Side-chain swaps in an antibody Fv modelled against bacterioferritin-associated ferredoxin

The target was bacterioferritin-associated ferredoxin, a small iron-sulfur protein from Pseudomonadota. Its site comprised a helical surface rich in charged residues and an adjoining loop rich in glycine and cysteine.

Target sequence: MYVCVCKAVSDTKIRRLVKDGATTLRELSRETGLGTCCGKCVPQARETLSQSLAAQPVRLADLLPTLGAAAASA

Starting antibody Fv: VH: EVQLVESGGGLVQPGGSLRLSCSASGFTYKFRASHWVRQVPGKGLVWISFTVYDESEKAYADSVRGRFIISRDNAKNTLYLEMNNLRGEDTAVYYCARRGEYGLDWGQGTLVTVSS VL: DIQLTQSPDSLAVSLGERATINCKSSQSLLNLVDGLNLLNWYQQRPGQPPRLLIHWASNRASGVPDRFSGSGFGTDFTLTITSLQAEDVAIYYCQQSQTTPLTFGQGTKLEIK

Backbone model:
Amino acid sequence: MYVCVCKAVSDTKIRRLVKDGATTLRELSRETGLGTCCGKCVPQARETLSQSLAAQPVRLADLLPTLGAAAASA
Amino acid sequence: EVQLVESGGGLVQPGGSLRLSCSASGFTYKFRASHWVRQVPGKGLVWISFTVYDESEKAYADSVRGRFIISRDNAKNTLYLEMNNLRGEDTAVYYCARRGEYGLDWGQGTLVTVSS
Amino acid sequence: DIQLTQSPDSLAVSLGERATINCKSSQSLLNLVDGLNLLNWYQQRPGQPPRLLIHWASNRASGVPDRFSGSGFGTDFTLTITSLQAEDVAIYYCQQSQTTPLTFGQGTKLEIK
Repeated sequence: MYVCVCKAVSDTKIRRLVKDGATTLRELSRETGLGTCCGKCVPQARETLSQSLAAQPVRLADLLPTLGAAAASA
Repeated sequence: EVQLVESGGGLVQPGGSLRLSCSASGFTYKFRASHWVRQVPGKGLVWISFTVYDESEKAYADSVRGRFIISRDNAKNTLYLEMNNLRGEDTAVYYCARRGEYGLDWGQGTLVTVSS
Repeated sequence: DIQLTQSPDSLAVSLGERATINCKSSQSLLNLVDGLNLLNWYQQRPGQPPRLLIHWASNRASGVPDRFSGSGFGTDFTLTITSLQAEDVAIYYCQQSQTTPLTFGQGTKLEIK
């Protein structure tokens, strides 16, 4: 579904950028043009970003042996 | 600090082909798209193409669409520009570029000359 | 696409004097996510890649002397070079980072009078 129609920014596009390491709305905006046409899409984009970040595997747990193999939502 | 190094430029005849490479070293973010920009000697900078990390999105300037192909090899951290059916107006210095934190990070450029 | 128009196309300024270069954008460069104007200024000396001078309309990049300054909002932007020095001879470009394709002004050639 489109989060920003003006710039054709979909929830899939936001999830892809988060998978590739984007963590902030600023970073999304720089890569997609989100927030350059109007500000009405910004609240939905912020929520989609938050949901996408929370769905990410915990990388720190993968790098710290003392934490074991447990996955944690963030 | 990212460093970008272009290679593969040279002299080619009209109608010919070349492939440019851009090797990246240092830390880079995967989410940042990679771009090609060219500059005709004595003239301004013109954007040519970009691709995203997984190549699911690409775009080209009208002047090169259908003749140039952007691609990347992520294992080698290398960006490519395949240039086919070259014309005299394609003579330029070609830069690879990537969005840094503030502005673009640039390579040193590679000259492509299309001449009989 | 966002078009950037610089003025003047060239100028000659005496050493120690002030140079002013303008950039006009066909669309607003104000980003509504963070309130920043996504207009950069680059300096290009012969045979070199562009060097970032100013980002976000008014922020000097690291290592850039304070005689370089930028200002502007929305569609109208200015690069100012005070106390002009011989090493400032270059072509200056404005560049927008709002949208792809990334676009550049046509350049302003600065010479010493």

All structures, and every judgement that a swap helped or harmed binding, were computed rather than measured. Numbering runs sequentially along each chain, not by an antibody scheme. Each variant was built on and compared with the best design so far, called the parent.

In the starting model, the heavy chain lay against target K13, R16, D20 and E31, and the light chain reached from target L25 to the loop at G35 to G39. Both chains met at target R30.

Under the light-chain L32V and Q98R variant, interaction with the target was predicted to be strongly disfavoured. Light-chain L32 had packed against target G35, C38 and G39, with a backbone hydrogen bond to G35, and light-chain Q98 had rested on target T36. The variant could not be placed reliably. Valine may be too short for this loop, but the arginine could equally be responsible.

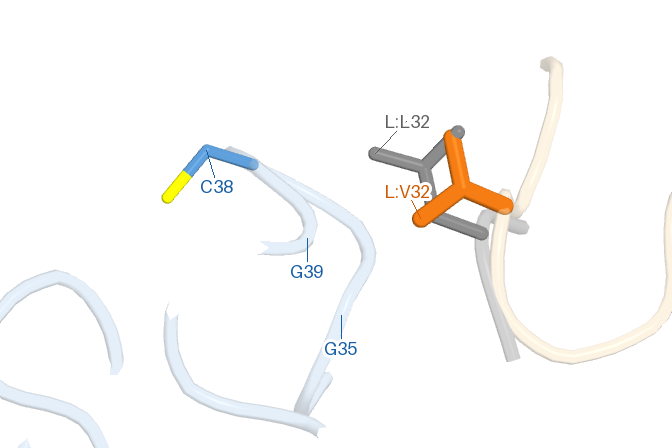
Light-chain L32V is shown with target G35, C38 and G39, with the old side chain gray, the new one orange and target residues blue. The close-ups each come from a single predicted structure, whose polar contacts are dashed; some don't hold up in repeat predictions, and the text doesn't count them.

The binder with heavy-chain E57H and light-chain L30I was predicted to underperform the parent by a wide margin. Heavy-chain E57 had formed salt bridges with target K13 and R16, whereas light-chain L30 only grazed target G35 and T36. No dependable complex emerged, although a mostly neutral histidine would presumably replace those ion pairs poorly.

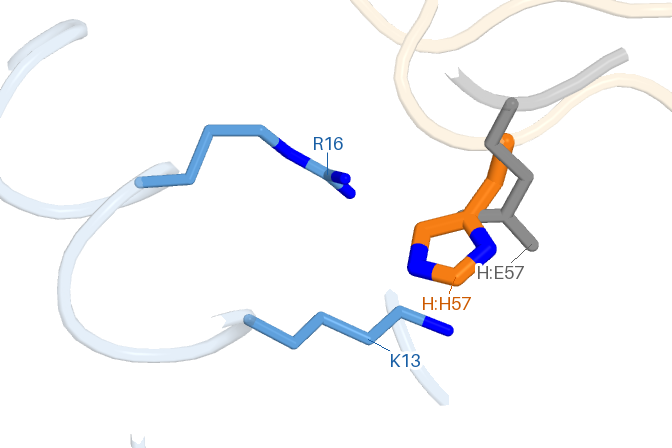
Heavy-chain E57H is overlaid on the parent's pose beside target K13 and R16.

For the heavy-chain F31Y and light-chain N31H variant, computed binding was far weaker than the parent's. Heavy-chain F31 had nestled against target D20, G21, A22 and E27, and light-chain N31 had hydrogen-bonded to target S29. Either larger side chain might crowd its site, but the model was too uncertain to show this.

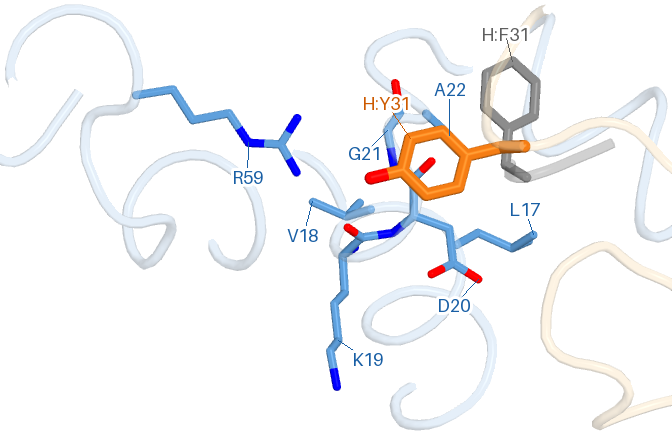
Heavy-chain F31Y is overlaid on the parent's pose near target L17 to A22.

With heavy-chain R32G and light-chain W56L, predicted binding deteriorated sharply. Heavy-chain R32 had leaned on target E31, and light-chain W56 had brushed target R26 and R30. The variant's placement was unresolved, and these modest contacts did not readily explain so large a loss.

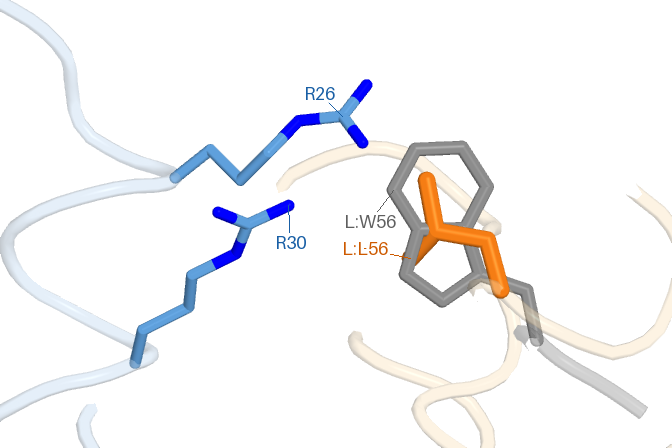
Light-chain W56L is shown with target R26 and R30.

In the light-chain L32F and Q98H variant, the modelled interaction was strengthened. Light-chain F32 kept the backbone bond to target G35 and spread across G35 to G39, now including T36 and C37. Light-chain H98 added a hydrogen bond to the target T36 backbone, and light-chain T99 gained one to target K7. A flat ring plausibly suits the exposed backbone of a glycine-rich loop, though neither swap was tested alone. Both were carried forward in the new parent.

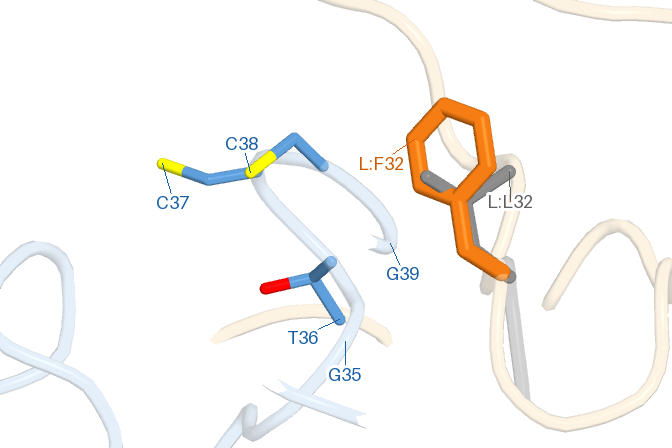
Light-chain L32F is shown with target G35 to G39.

Under light-chain D34Q and H98L, the predicted interaction was heavily disfavoured. Light-chain D34 had formed salt bridges with target R26 and R30. No trustworthy pose was obtained, but glutamine lacks the charge for those bridges, and a leucine side chain cannot reproduce the histidine's hydrogen bond to target T36.

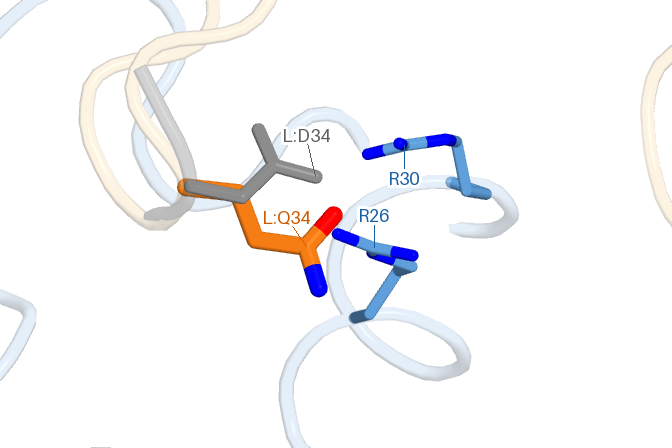
Light-chain D34Q is overlaid on the parent's pose beside target R26 and R30.

The binder with light-chain V33L and H98L fell far short of the parent in predicted binding. Light-chain V33 had sat against target L25 and S29, whereas its replacement touched L25, R26 and V42 and made a backbone bond to G35. Light-chain L98 still touched target T36 but lost the hydrogen bond, and heavy-chain packing against target R16, E27 and E31 was reduced. Both variants containing H98L fared badly, which suggested a role for that histidine without isolating it.

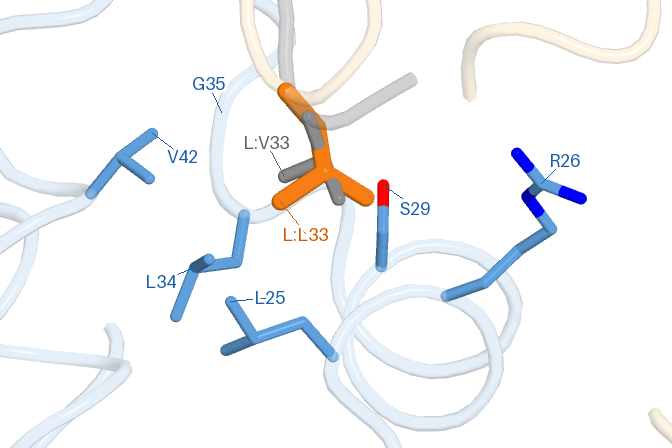
Light-chain V33L is shown with target L25, R26, S29, G35 and V42.

For light-chain D34L and S97F, computed binding was much weaker than the parent's. The first swap again removed the acid facing target R26 and R30, and the second put a bulky ring where serine had scarcely reached R30. The complex could not be modelled with confidence, but the result was consistent with those arginines favouring a negative partner.

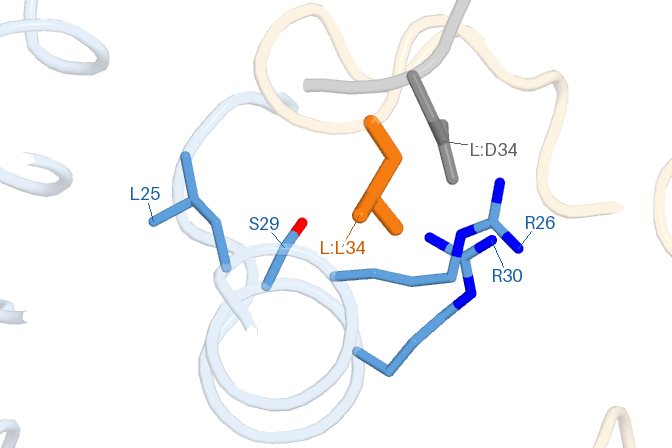
Light-chain D34L is overlaid on the parent's pose near target L25, R26, S29 and R30.

With heavy-chain Y53F and light-chain V33F, expected binding deteriorated greatly. Heavy-chain Y53 had made only glancing contact with target D20, while light-chain V33 fitted against target L25 and S29. No reliable arrangement was found. Together with the leucine result, this hinted at limited room around that valine.

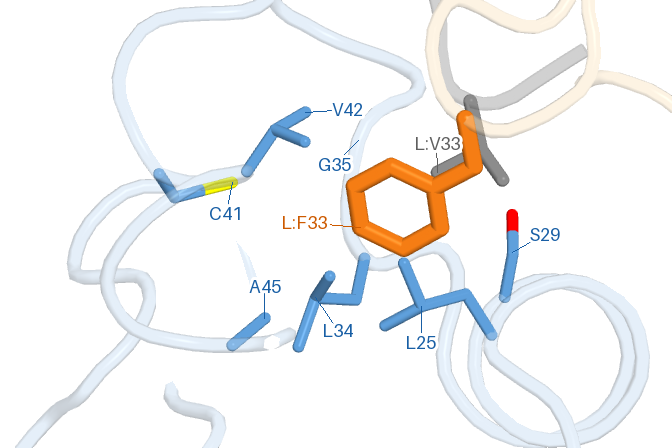
Light-chain V33F is shown with target L25, S29, L34 and V42.

In the light-chain F32Y and L38Q variant, the modelled interaction was weakened, though less severely than in the preceding variant. Light-chain Y32 kept the backbone bond and most loop contacts, losing target T36. Light-chain Q38 gave up the leucine's packing against target R30, a possible source of the decline. The heavy chain also changed partners, with its D54 replacing its E57 in the salt bridge to target R16.

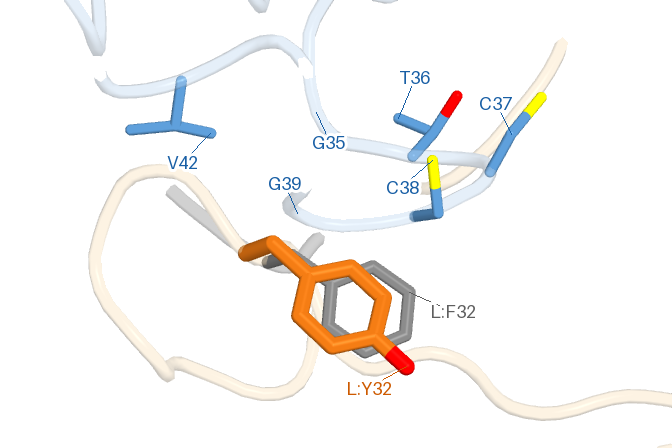
Light-chain F32Y is shown with target G35 to G39 and V42.

Under light-chain L30Y and W56F, interaction was predicted to be strongly disfavoured. Both original residues were marginal to the interface, the leucine near target G35 and T36 and the tryptophan near target R26 and R30. The variant had no credible pose, and direct contacts did not explain the loss.

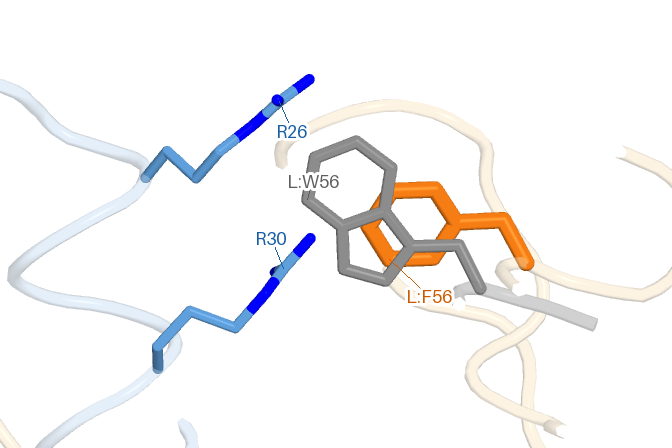
Light-chain W56F is shown with target R26 and R30.

The binder with light-chain L30Y and F32I was computed to underperform the parent greatly. The swaps enlarged a peripheral residue and removed the ring covering target G35 to G39, leaving the binding geometry uncertain. Like valine earlier, isoleucine branches close to the backbone and may cover this loop poorly, although L30Y had also appeared in the previous loss.

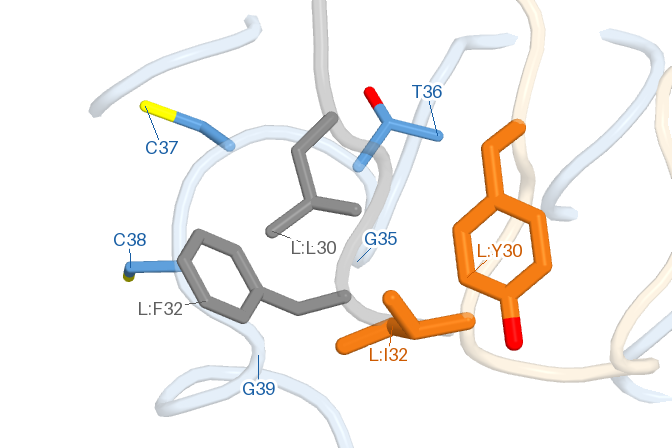
Light-chain F32I and L30Y are shown with target G35 to G39.

For heavy-chain F27L and Y29E, predicted binding was stronger than the parent's. Neither original residue had touched the target steadily, nor did the new leucine, and heavy-chain E29 lay near the like charge of target E27. Light-chain W56 gained packing against target R26, but salt bridges from heavy-chain E57 to target R16 and from heavy-chain R99 to target E31 disappeared. These contacts did not explain the gain, which may have involved the shape of the first heavy-chain binding loop. This variant became the parent.

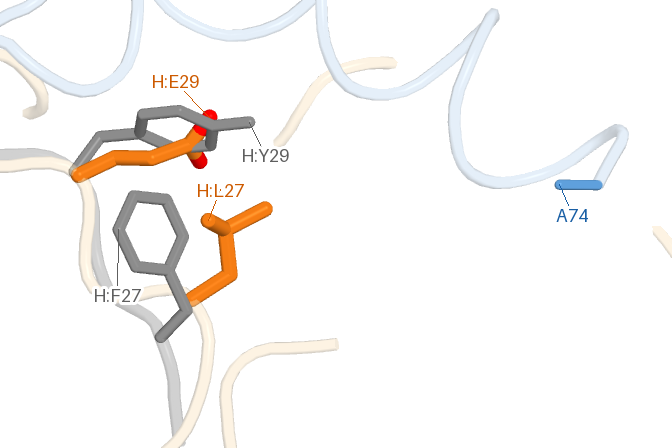
Heavy-chain F27L and Y29E are shown with target A74.

With heavy-chain E57P and light-chain L38M, computed binding deteriorated steeply. Methionine preserved the packing against target R30, but proline lost the salt bridge to target K13. New bridges from heavy-chain R32 and R99 to target E27 and E31 did not compensate. The lost charge or proline's restricted backbone seemed the likelier cause.

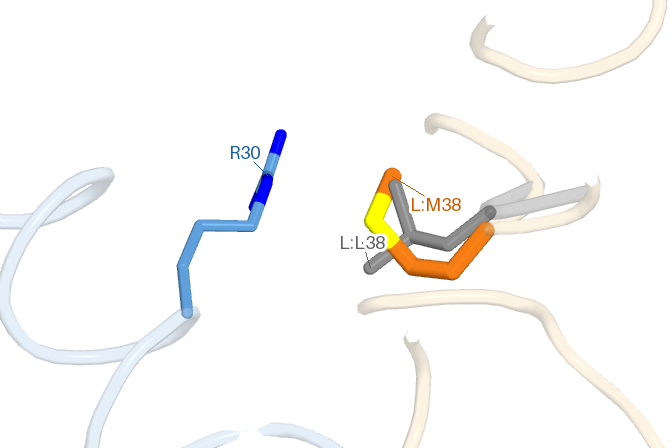
Light-chain L38M is shown with target R30.

In the heavy-chain F31V and S56L variant, the predicted interaction was greatly weakened. Valine kept the backbone bond to target D20 and touched L17 and A22, but lost the ring's packing against D20, G21 and E27. Leucine replaced serine's hydrogen bond to target R16 with simple packing. Either loss could have mattered.

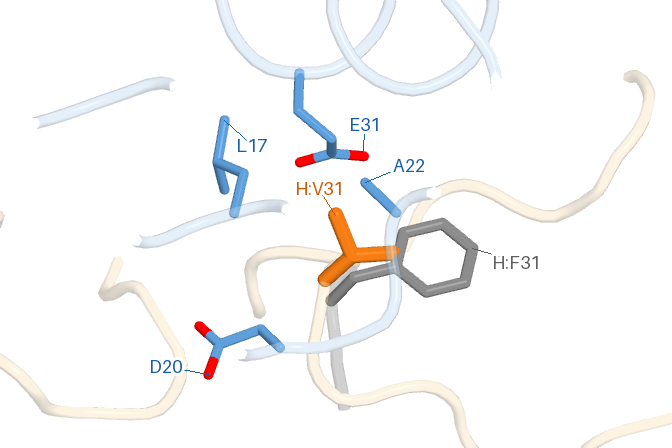
Heavy-chain F31V is shown with target L17, D20, A22 and E31, with the parent overlaid on the variant's pose.

Under heavy-chain K30R and R32H, the modelled interaction was heavily disfavoured. The new arginine rested on target D20 as lysine had. Histidine only grazed target E31, where the old arginine had grazed both E27 and E31. Such small differences left the large decline unexplained.

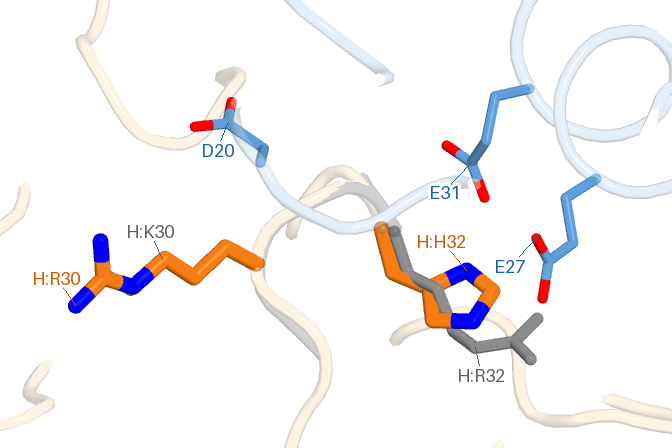
Heavy-chain K30R and R32H are shown with target D20, E27 and E31.

The binder with heavy-chain K30R and light-chain F32S was predicted to trail the parent by a long way. Arginine again retained contact with target D20. Serine kept the backbone bond and added hydrogen bonds to the target G35 and C38 backbone, but the ring's packing vanished. Polar bonds may be a poor substitute for covering this loop, although K30R, shared with the previous variant, could also have been costly.

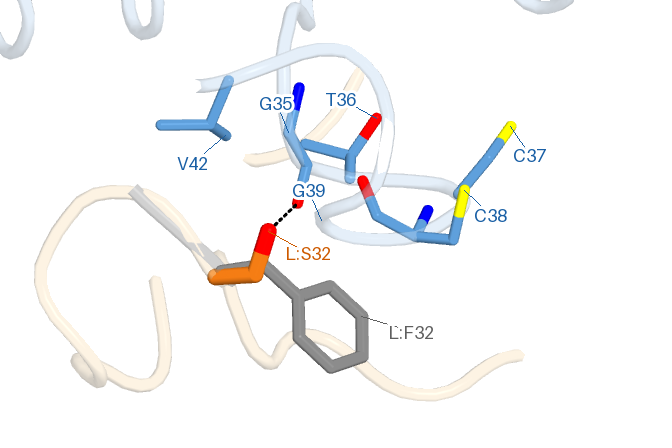
Light-chain F32S is shown with target G35 to G39 and V42.

The best design overall carried light-chain L32F and Q98H with heavy-chain F27L and Y29E. Its predicted binding was far better than that of the starting Fv, and its interface was modelled with moderate confidence.

Final sequence: VH: EVQLVESGGGLVQPGGSLRLSCSASGLTEKFRASHWVRQVPGKGLVWISFTVYDESEKAYADSVRGRFIISRDNAKNTLYLEMNNLRGEDTAVYYCARRGEYGLDWGQGTLVTVSS VL: DIQLTQSPDSLAVSLGERATINCKSSQSLLNFVDGLNLLNWYQQRPGQPPRLLIHWASNRASGVPDRFSGSGFGTDFTLTITSLQAEDVAIYYCQQSHTTPLTFGQGTKLEIK

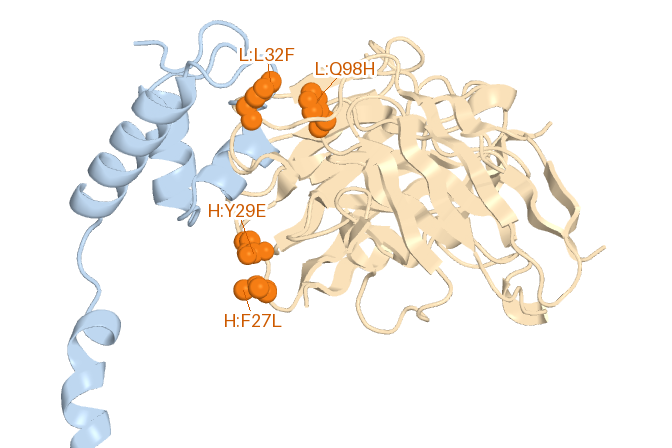
The final complex is shown with the target pale blue, the binder pale orange and side chains that differ from the start as orange spheres.

Because swaps came in pairs, preferences at single positions remained inferences. On the target's glycine-rich loop, the predictions favoured phenylalanine at light-chain 32 and histidine at light-chain 98. Along target L25 to R30, they favoured a light chain with compact V33, hydrogen-bonding N31, acidic D34 facing the arginines and nonpolar L38. On the heavy chain, they favoured aromatic F31 against target D20 to A22, small polar S56 beside target R16 and acidic E57 beside target K13, along with heavy-chain L27 and E29 for reasons that were unclear. They disfavoured variants that removed the acids paired with the target's basic residues, enlarged light-chain V33 or replaced either contacting phenylalanine with a smaller side chain. Even conservative swaps at the edge of the interface accompanied large predicted losses.